Designing a minibinder against an anti-sigma factor antagonist

The surface that the binder covers on its target, an anti-sigma factor antagonist from a Planctomycetota bacterium, is a mostly hydrophobic patch formed by two helical stretches and an adjoining loop. Leucine, valine, isoleucine and alanine dominate it, with polar and charged groups alongside. The binder, a 93-residue minibinder, meets it with helices 1 and 2.

Target sequence: MRKFELKTQIVQKTLCARLSSDVDSGNAVILRSELAKAIQNGPPVVLLDLADVRKMDSAGIAVLVEMHDRLKQEGRQMGLINTPETVRGLLELLGVFEIYADMETGLKATKKLQANWQRLHDPTKPVE

Starting binder sequence: MSTKEELQELAKELLSYIPKLKKEYGVADIQVILVAALRKFIKAENLEEPNKDRLKVIIKKAEKSREAVKAKNADEKIIEIYDKILEILKKLQ

The predicted pose of the binder on its target:
Amino acid sequence: MRKFELKTQIVQKTLCARLSSDVDSGNAVILRSELAKAIQNGPPVVLLDLADVRKMDSAGIAVLVEMHDRLKQEGRQMGLINTPETVRGLLELLGVFEIYADMETGLKATKKLQANWQRLHDPTKPVE
Amino acid sequence: MSTKEELQELAKELLSYIPKLKKEYGVADIQVILVAALRKFIKAENLEEPNKDRLKVIIKKAEKSREAVKAKNADEKIIEIYDKILEILKKLQ
């Protein structure tokens, strides 16, 4: 039986989380639980690494949508990196996910969002 | 708001309900397919003169998706999204 695992690390103040396998109804609950735990009180940007995800059904899509919306409500962002062609078409068509080629590209693309987030949450800055 | 912008917002709203649909009713496959098909249709078509065959296909998909969630006694707010989508699409016929 394949065991799902979410492998996380902080790179340049960004949460990078790698999904270890395909996502379906059998492991989506684990993905949701592990990702919710990892993003709680975490960095403003989260990059999900999909390199090992060749298939994702509606259970997996539901988790990604939930986490995207949750992060957005907090002024944060979720990005997808290393998305295989087998799932990229659908994820692009859904139209809500930021999709980057790889971690380096994702980190570069989100530097301004991180800087703006830090500026808006910096208590030493004048409000006016 | 343009017809295109209104359909795009409705598709986005329906997508935001996918987690609830999966968790509470156990049905989301048809709905993910519908959202993707709607967004593809909106991007590809001139909504002032849409392809009528493609329009019929997307209307049928939306009706099938609506009936699937209605059969599960889904929240009326979700049914309302479908009704708005279908109202707009049927006016394009």

All structures and binding outcomes here come from prediction, and none has been measured. Each step mutates the reference, meaning the best design so far. Target residues are labelled as such, and all others belong to the binder.

Step 1 is p.Ser16Lys + p.Pro19Tyr + p.Ala36Gly + p.Arg39His, which modeling suggests greatly loosens binding relative to the starting design. No reliable pose emerges. In the reference, Pro19 rests on target Ala62, Val65 and Glu66, while Ala36 and Arg39 meet target Leu93. Tyrosine may crowd the first site and glycine may weaken helix 2, but the effects cannot be separated.

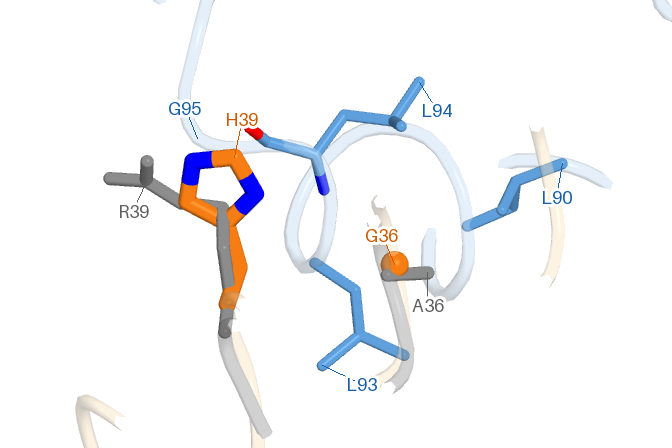
The p.Arg39His + p.Ala36Gly sites with target Leu90, Leu93, Leu94 and Gly95, showing old side chains gray, new ones orange and target residues blue. Dashes in these pictures mark polar contacts in a single prediction; a bond that most other predictions lack is treated as absent in the text.

In step 2, p.Arg39Asn + p.Lys90Arg is a predicted improvement in binding and becomes the reference. Arg39 lies across target Leu93, Leu94 and Gly95, hydrogen bonding to the backbone of target Leu94. Asn39 gives up that packing but bonds to the backbones of both leucines, suggesting that a short amide suits this spot. Position 90, in helix 4, has no lasting target contact, so asparagine is the likelier, though unproven, cause.

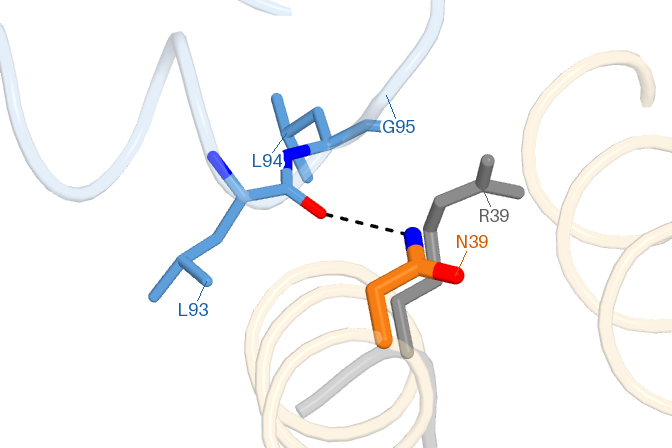
The p.Arg39Asn site beside target Leu93, Leu94 and Gly95.

If you make p.Asn39Met + p.Ala44Gly in step 3, predicted binding goes down sharply. Methionine's side chain cannot donate hydrogen bonds and only grazes target Leu93 and Leu94. The lost bonds plausibly matter, although glycine at position 44, outside the interface, could also destabilize helix 2.

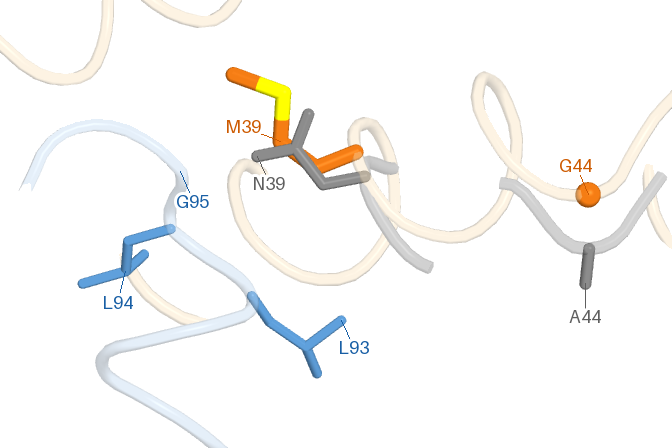
The p.Asn39Met + p.Ala44Gly sites with target Leu93, Leu94 and Gly95.

Step 4 is p.Leu15Phe + p.Lys43His, and its computed effect is strongly unfavorable for binding. Leu15, on helix 1, nestles among target Val65, Leu94 and Val96, whereas Lys43 just brushes target Glu92. A rigid ring may not fit where leucine does, but the variant cannot be placed with confidence.

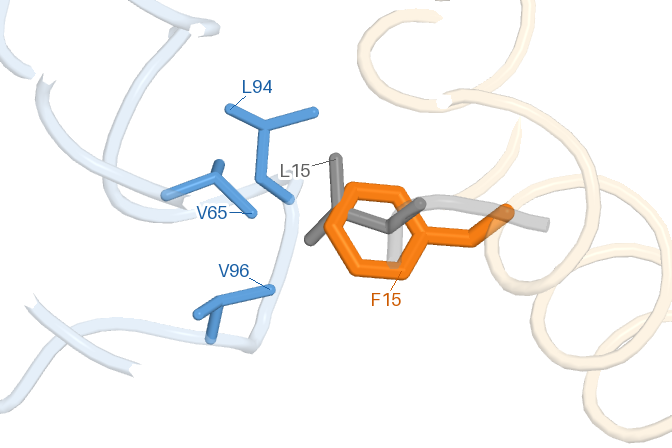
The p.Leu15Phe site among target Val65, Leu94 and Val96.

For step 5, modeling suggests that p.Ala36Trp + p.Lys40Phe greatly loosens binding. Both original residues lean on target Leu93 from successive turns of helix 2. No dependable pose results, perhaps because two aromatic groups, however hydrophobic, are too bulky for such a close approach.

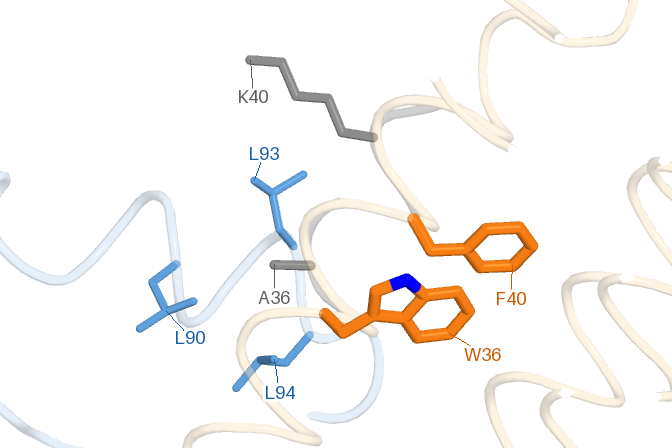
The p.Ala36Trp + p.Lys40Phe variant overlaid on the reference pose, with target Leu90, Leu93 and Leu94.

In predicted binding, step 6, p.Lys12Glu + p.Lys22Gln + p.Val32Ala + p.Val35Ala, is a large setback. In the reference, the lysines touch target Val96, Ala59 and Ala62, Val32 covers target Ile61 and Leu90, and Val35 covers target Leu94. Trimming both valines probably removes useful hydrophobic packing, though the new pose is too uncertain to show this.

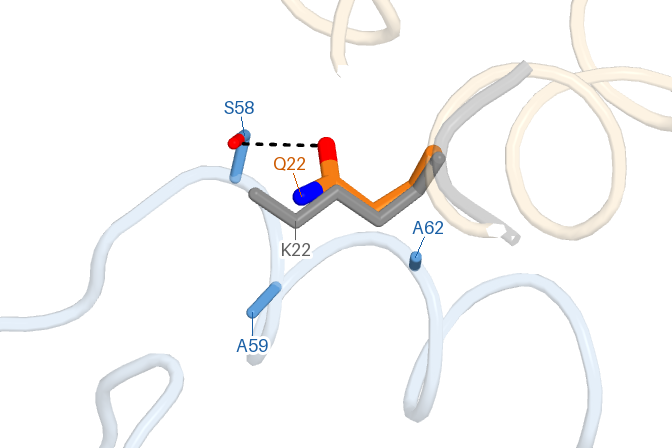
The p.Lys22Gln site with target Ser58, Ala59 and Ala62.

Make p.Leu15Met + p.Ser16Val + p.Asn39Arg + p.Lys40Trp, as in step 7, and expected binding falls steeply, leaving no credible pose. The mutations replace the well-packed Leu15, the hydrogen-bonding Asn39 and the lysine against target Leu93. Arg39 is compatible with the starting interface, so its return alone seems an insufficient explanation.

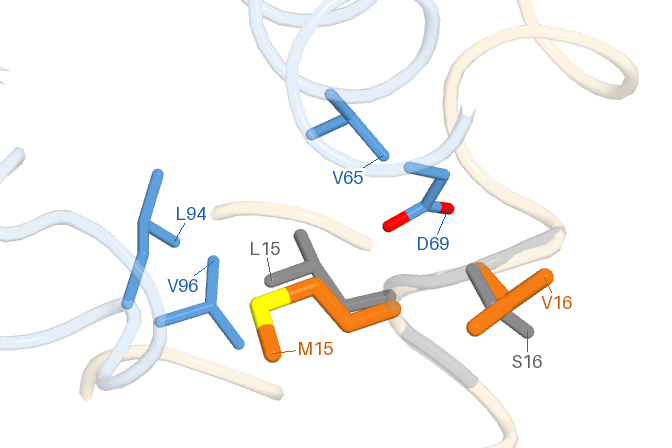
The p.Leu15Met + p.Ser16Val sites overlaid on the reference pose, with target Val65, Asp69, Leu94 and Val96.

Step 8, p.Ser16Lys + p.Ala36Arg, has a strongly unfavorable predicted effect. Ser16 only skims target Val65 and Asp69, while Ala36 sits against target Leu93. The variant's placement is unresolved, but arginine would plausibly push bulk and charge into the target's leucine cluster.

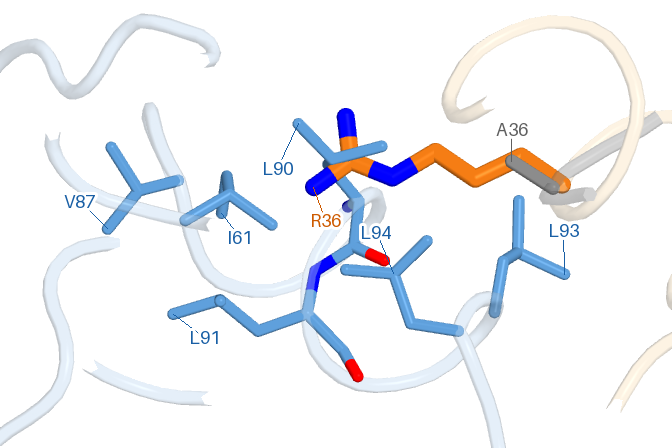
The p.Ala36Arg site overlaid on the reference pose, with target residues including Leu90, Leu93 and Leu94.

In step 9, the model suggests that p.Pro19Lys + p.Val32Thr + p.Val35Ala + p.Asn39Met makes binding much looser. It finds no convincing arrangement. Threonine adds polarity where Val32 meets target Ile61 and Leu90, alanine offers target Leu94 less surface, and methionine lacks the amide of Asn39. Any of these, or the new charge at position 19, could contribute.

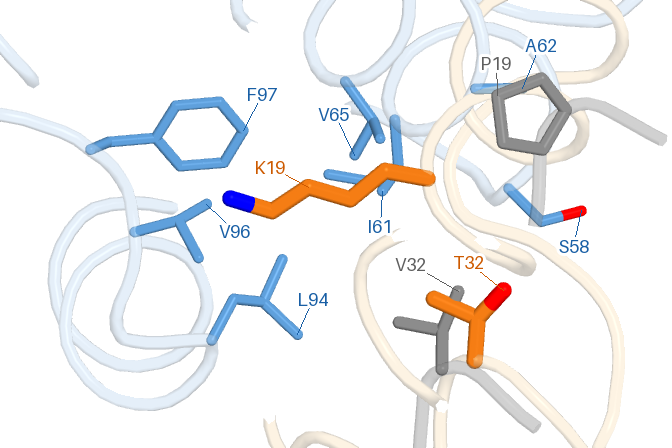
The p.Val32Thr + p.Pro19Lys sites overlaid on the reference pose, with target residues including Ile61, Ala62 and Val65.

Step 10, p.Pro19Ala + p.Asp29Met + p.Val32Ile + p.Ala36Thr, is a major loss in computed binding. It removes the aspartate that hydrogen bonds to target Ser58, replaces the proline ring, and enlarges two residues facing target Leu90 and Leu93. Crowding is possible, but there is no trustworthy pose to check.

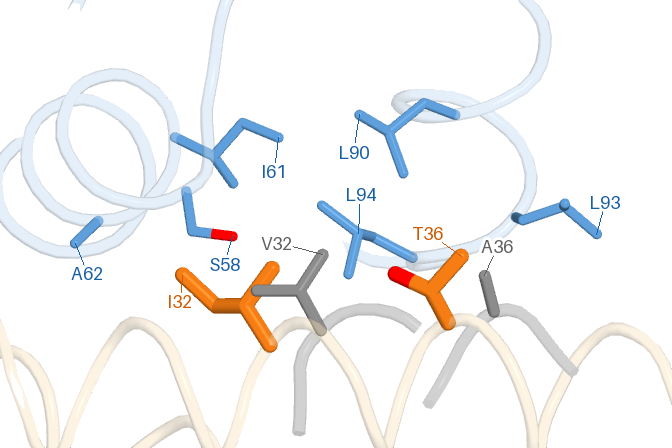
The p.Val32Ile + p.Ala36Thr sites with target residues including Ile61, Leu90 and Leu93.

If you make p.Gln8Lys + p.Lys22Asp + p.Ile33Tyr + p.Ala68Ile in step 11, predicted binding goes up, and this variant becomes the reference. Tyr33 settles against target Leu90, where Ile33 has no consistent contact. Asp22 keeps target Ala62 but lets go of target Ala59, and positions 8 and 68 stay off the interface. Elsewhere, Asp29 gains packing with target Ser58, Pro19 leaves target Ala62, and Lys23 nears the similarly charged target Arg32. The tyrosine ring may help by extending the hydrophobic contact, although its contribution is not isolated.

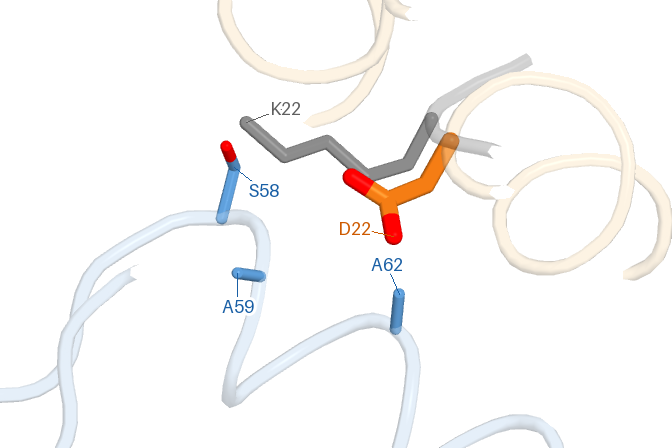
The p.Lys22Asp site with target Ser58, Ala59 and Ala62.

Step 12 is p.Lys12Tyr + p.Leu15Met, with a modeled effect that is very unfavorable for binding. Tyr12 removes a positive charge near target Lys72 and hydrogen bonds to target His68 and Lys72. However, Met15 lacks leucine's contact with target Val65, and Asp29 retains only a backbone hydrogen bond with target Ser58. The new polar bonds apparently do not compensate.

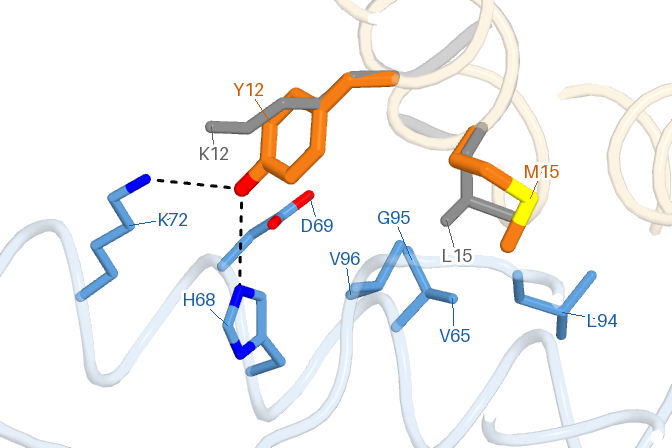
The p.Leu15Met + p.Lys12Tyr sites with target residues including Val65, His68, Lys72 and Val96.

Modeling of step 13 suggests that p.Lys12Arg + p.Ile18Arg + p.Pro19Lys + p.Lys20Arg loosens binding drastically, with no well-defined complex. Ile18 normally rests on target Ala62, and Pro19 on target Val65 and Glu66. Long, positively charged replacements probably suit this largely nonpolar stretch poorly.

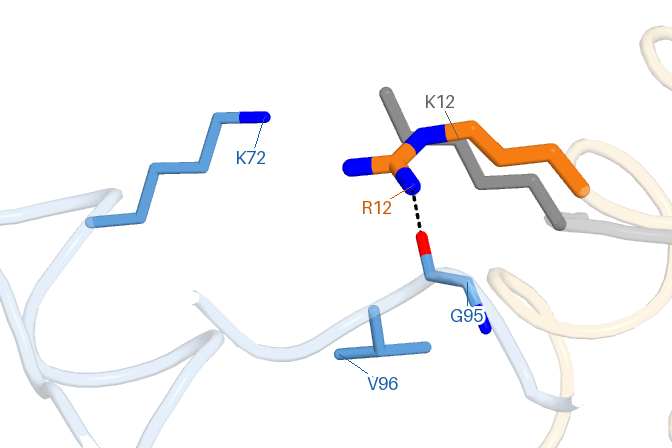
The p.Lys12Arg site with target Lys72, Gly95 and Val96.

In expected binding, step 14, p.Leu15Phe + p.Ala28Ser + p.Ala36Gly + p.Lys40Ile, falls far behind the reference. The two alanines touch the target only lightly, while Lys40 lies against target Leu93. As in step 4, phenylalanine at position 15 accompanies an uncertain pose, which hints at crowding near target Val65 without proving it.

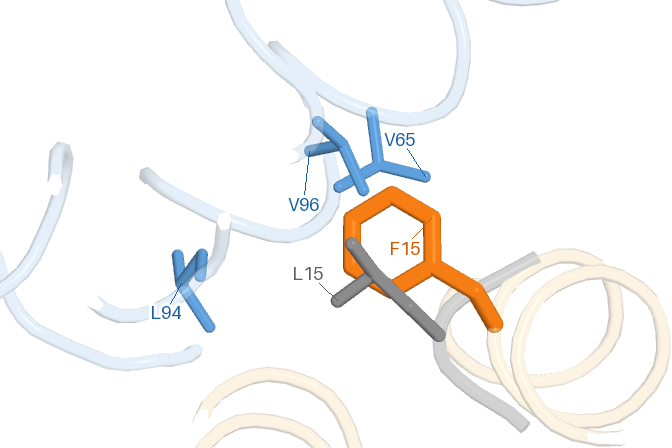
The p.Leu15Phe site with target Val65, Leu94 and Val96.

With p.Leu15Ala + p.Lys23Arg + p.Asn39Gly in step 15, computed binding drops a long way. Arg23 forms a salt bridge with target Glu66, but Ala15 scarcely reaches target Val65 and Val96, and Gly39 loses asparagine's hydrogen bonds. Asp29 also releases target Ser58. Stripping contacts from both helices likely outweighs the new charge pair.

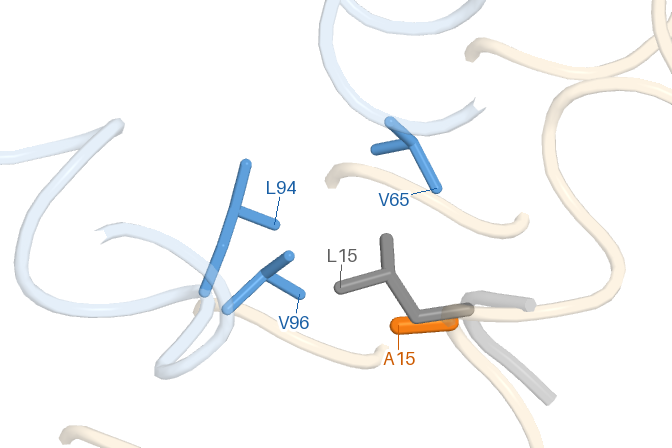
The p.Leu15Ala site with target Val65, Leu94 and Val96.

Step 16, p.Ile18Leu + p.Ala28Leu + p.Lys40Ile, is predicted to be highly unfavorable for binding. Leu18 adds target Ile61 to its contacts, Leu28 presses on target Ser58, and Ile40 keeps target Leu93. Meanwhile, Asp22 and Asp29 lose their packing against target Ala62 and Ser58, respectively. These exchanges do not explain so large a decline.

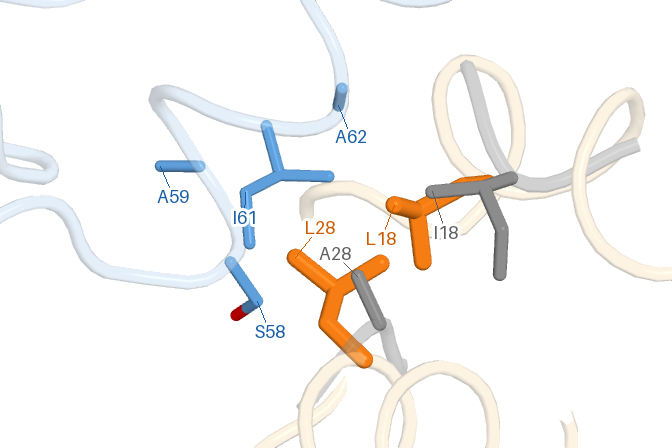
The p.Ile18Leu + p.Ala28Leu sites with target Ser58, Ala59, Ile61 and Ala62.

The modeled complex for step 17 suggests that p.Leu15Ile + p.Pro19Lys greatly loosens binding. Ile15 holds only target Val96. Lys19 forms a salt bridge with target Glu66, but approaches the positive target Arg32. Both positions lose target Val65, which may be the main cost even though Ile18 now reaches it.

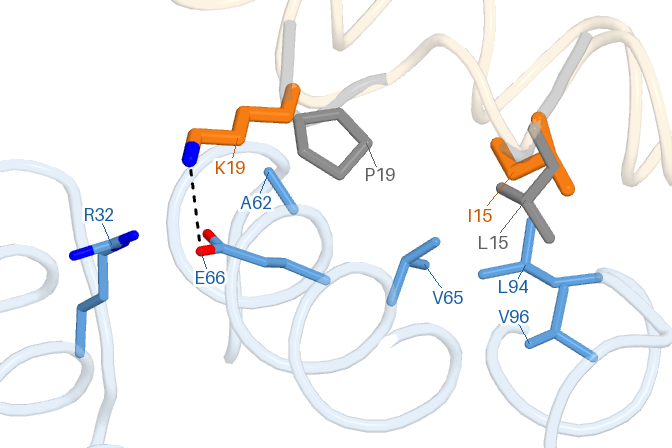
The p.Pro19Lys + p.Leu15Ile sites with target residues including Arg32, Val65, Glu66 and Val96.

In step 18, p.Ser16His + p.Lys40Val is a large move backward in predicted binding. His16 turns a glancing contact with target Asp69 into packing and a hydrogen bond, Val40 keeps target Leu93, and Val32 picks up target Leu90. The contacts leave this outcome unexplained.

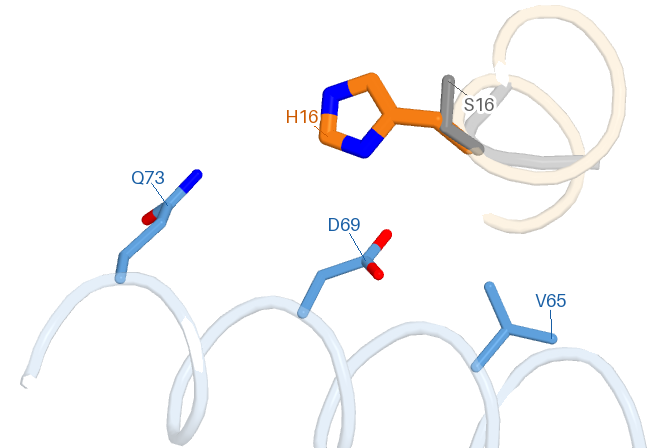
The p.Ser16His site with target Val65, Asp69 and Gln73.

If you make p.Leu15Val + p.Glu49Lys + p.Asn73Gly in step 19, predicted binding rises, and the variant becomes the reference. Val15 keeps target Val65 and Val96 while giving up target Leu94. Val32 gains target Leu90, Lys12 no longer sits near the positive target Lys72, and Asp29 loses target Ser58. Reduced repulsion with continued cover of target Val65 could explain the gain, but the two loop mutations, neither in steady contact with the target, may act indirectly.

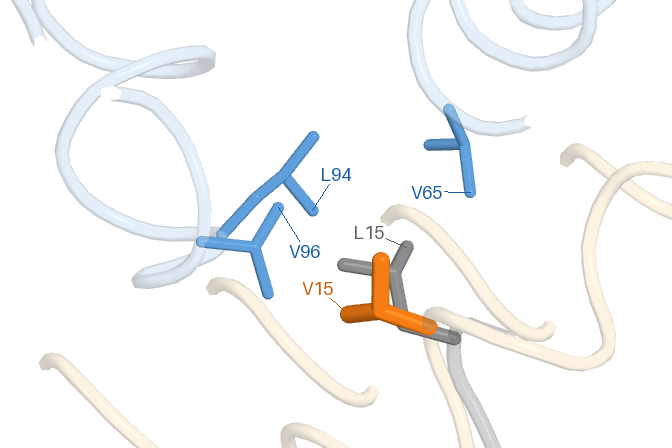
The p.Leu15Val site with target Val65, Leu94 and Val96.

The best design overall carries the mutations of steps 2, 11 and 19. Its interface is modeled with confidence, and it is predicted to bind far better than the starting design.

Final binder sequence: MSTKEELKELAKELVSYIPKLDKEYGVADIQVYLVAALNKFIKAENLEKPNKDRLKVIIKKAEKSREIVKAKGADEKIIEIYDKILEILRKLQ

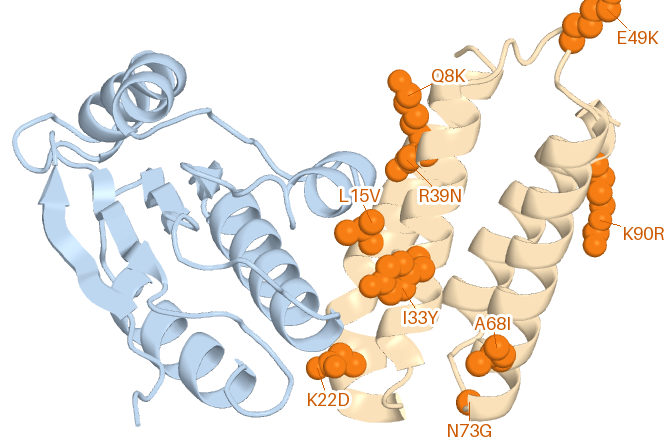
The whole final complex, with the target pale blue, the binder pale orange and side chains that differ from the start as orange spheres.

The predictions favor a binder that covers this patch with compact nonpolar side chains. On helix 1, that means valine or leucine at position 15 against target Val65 and Val96, Ile18 against target Ala62, and Pro19 against target Val65 and Glu66, flanked by Lys12 and Asp22. On helix 2, Val32 and Val35 cover target Ile61, Leu90 and Leu94, the small Ala36 fits against target Leu93, and position 33 has room for a tyrosine over target Leu90. Asn39 supplies a short hydrogen-bond donor for the backbone of target Leu93.

The predictions disfavor variants with phenylalanine or alanine at position 15, bulk or glycine at 36, positive charge at 18 or 19, trimmed valines at 32 and 35, methionine or glycine at 39, or hydrophobic replacements for Lys40. Because these mutations all come in combinations, each warning is tentative. Extra salt bridges and hydrogen bonds at the rim do not appear to make up for disturbed packing in the middle.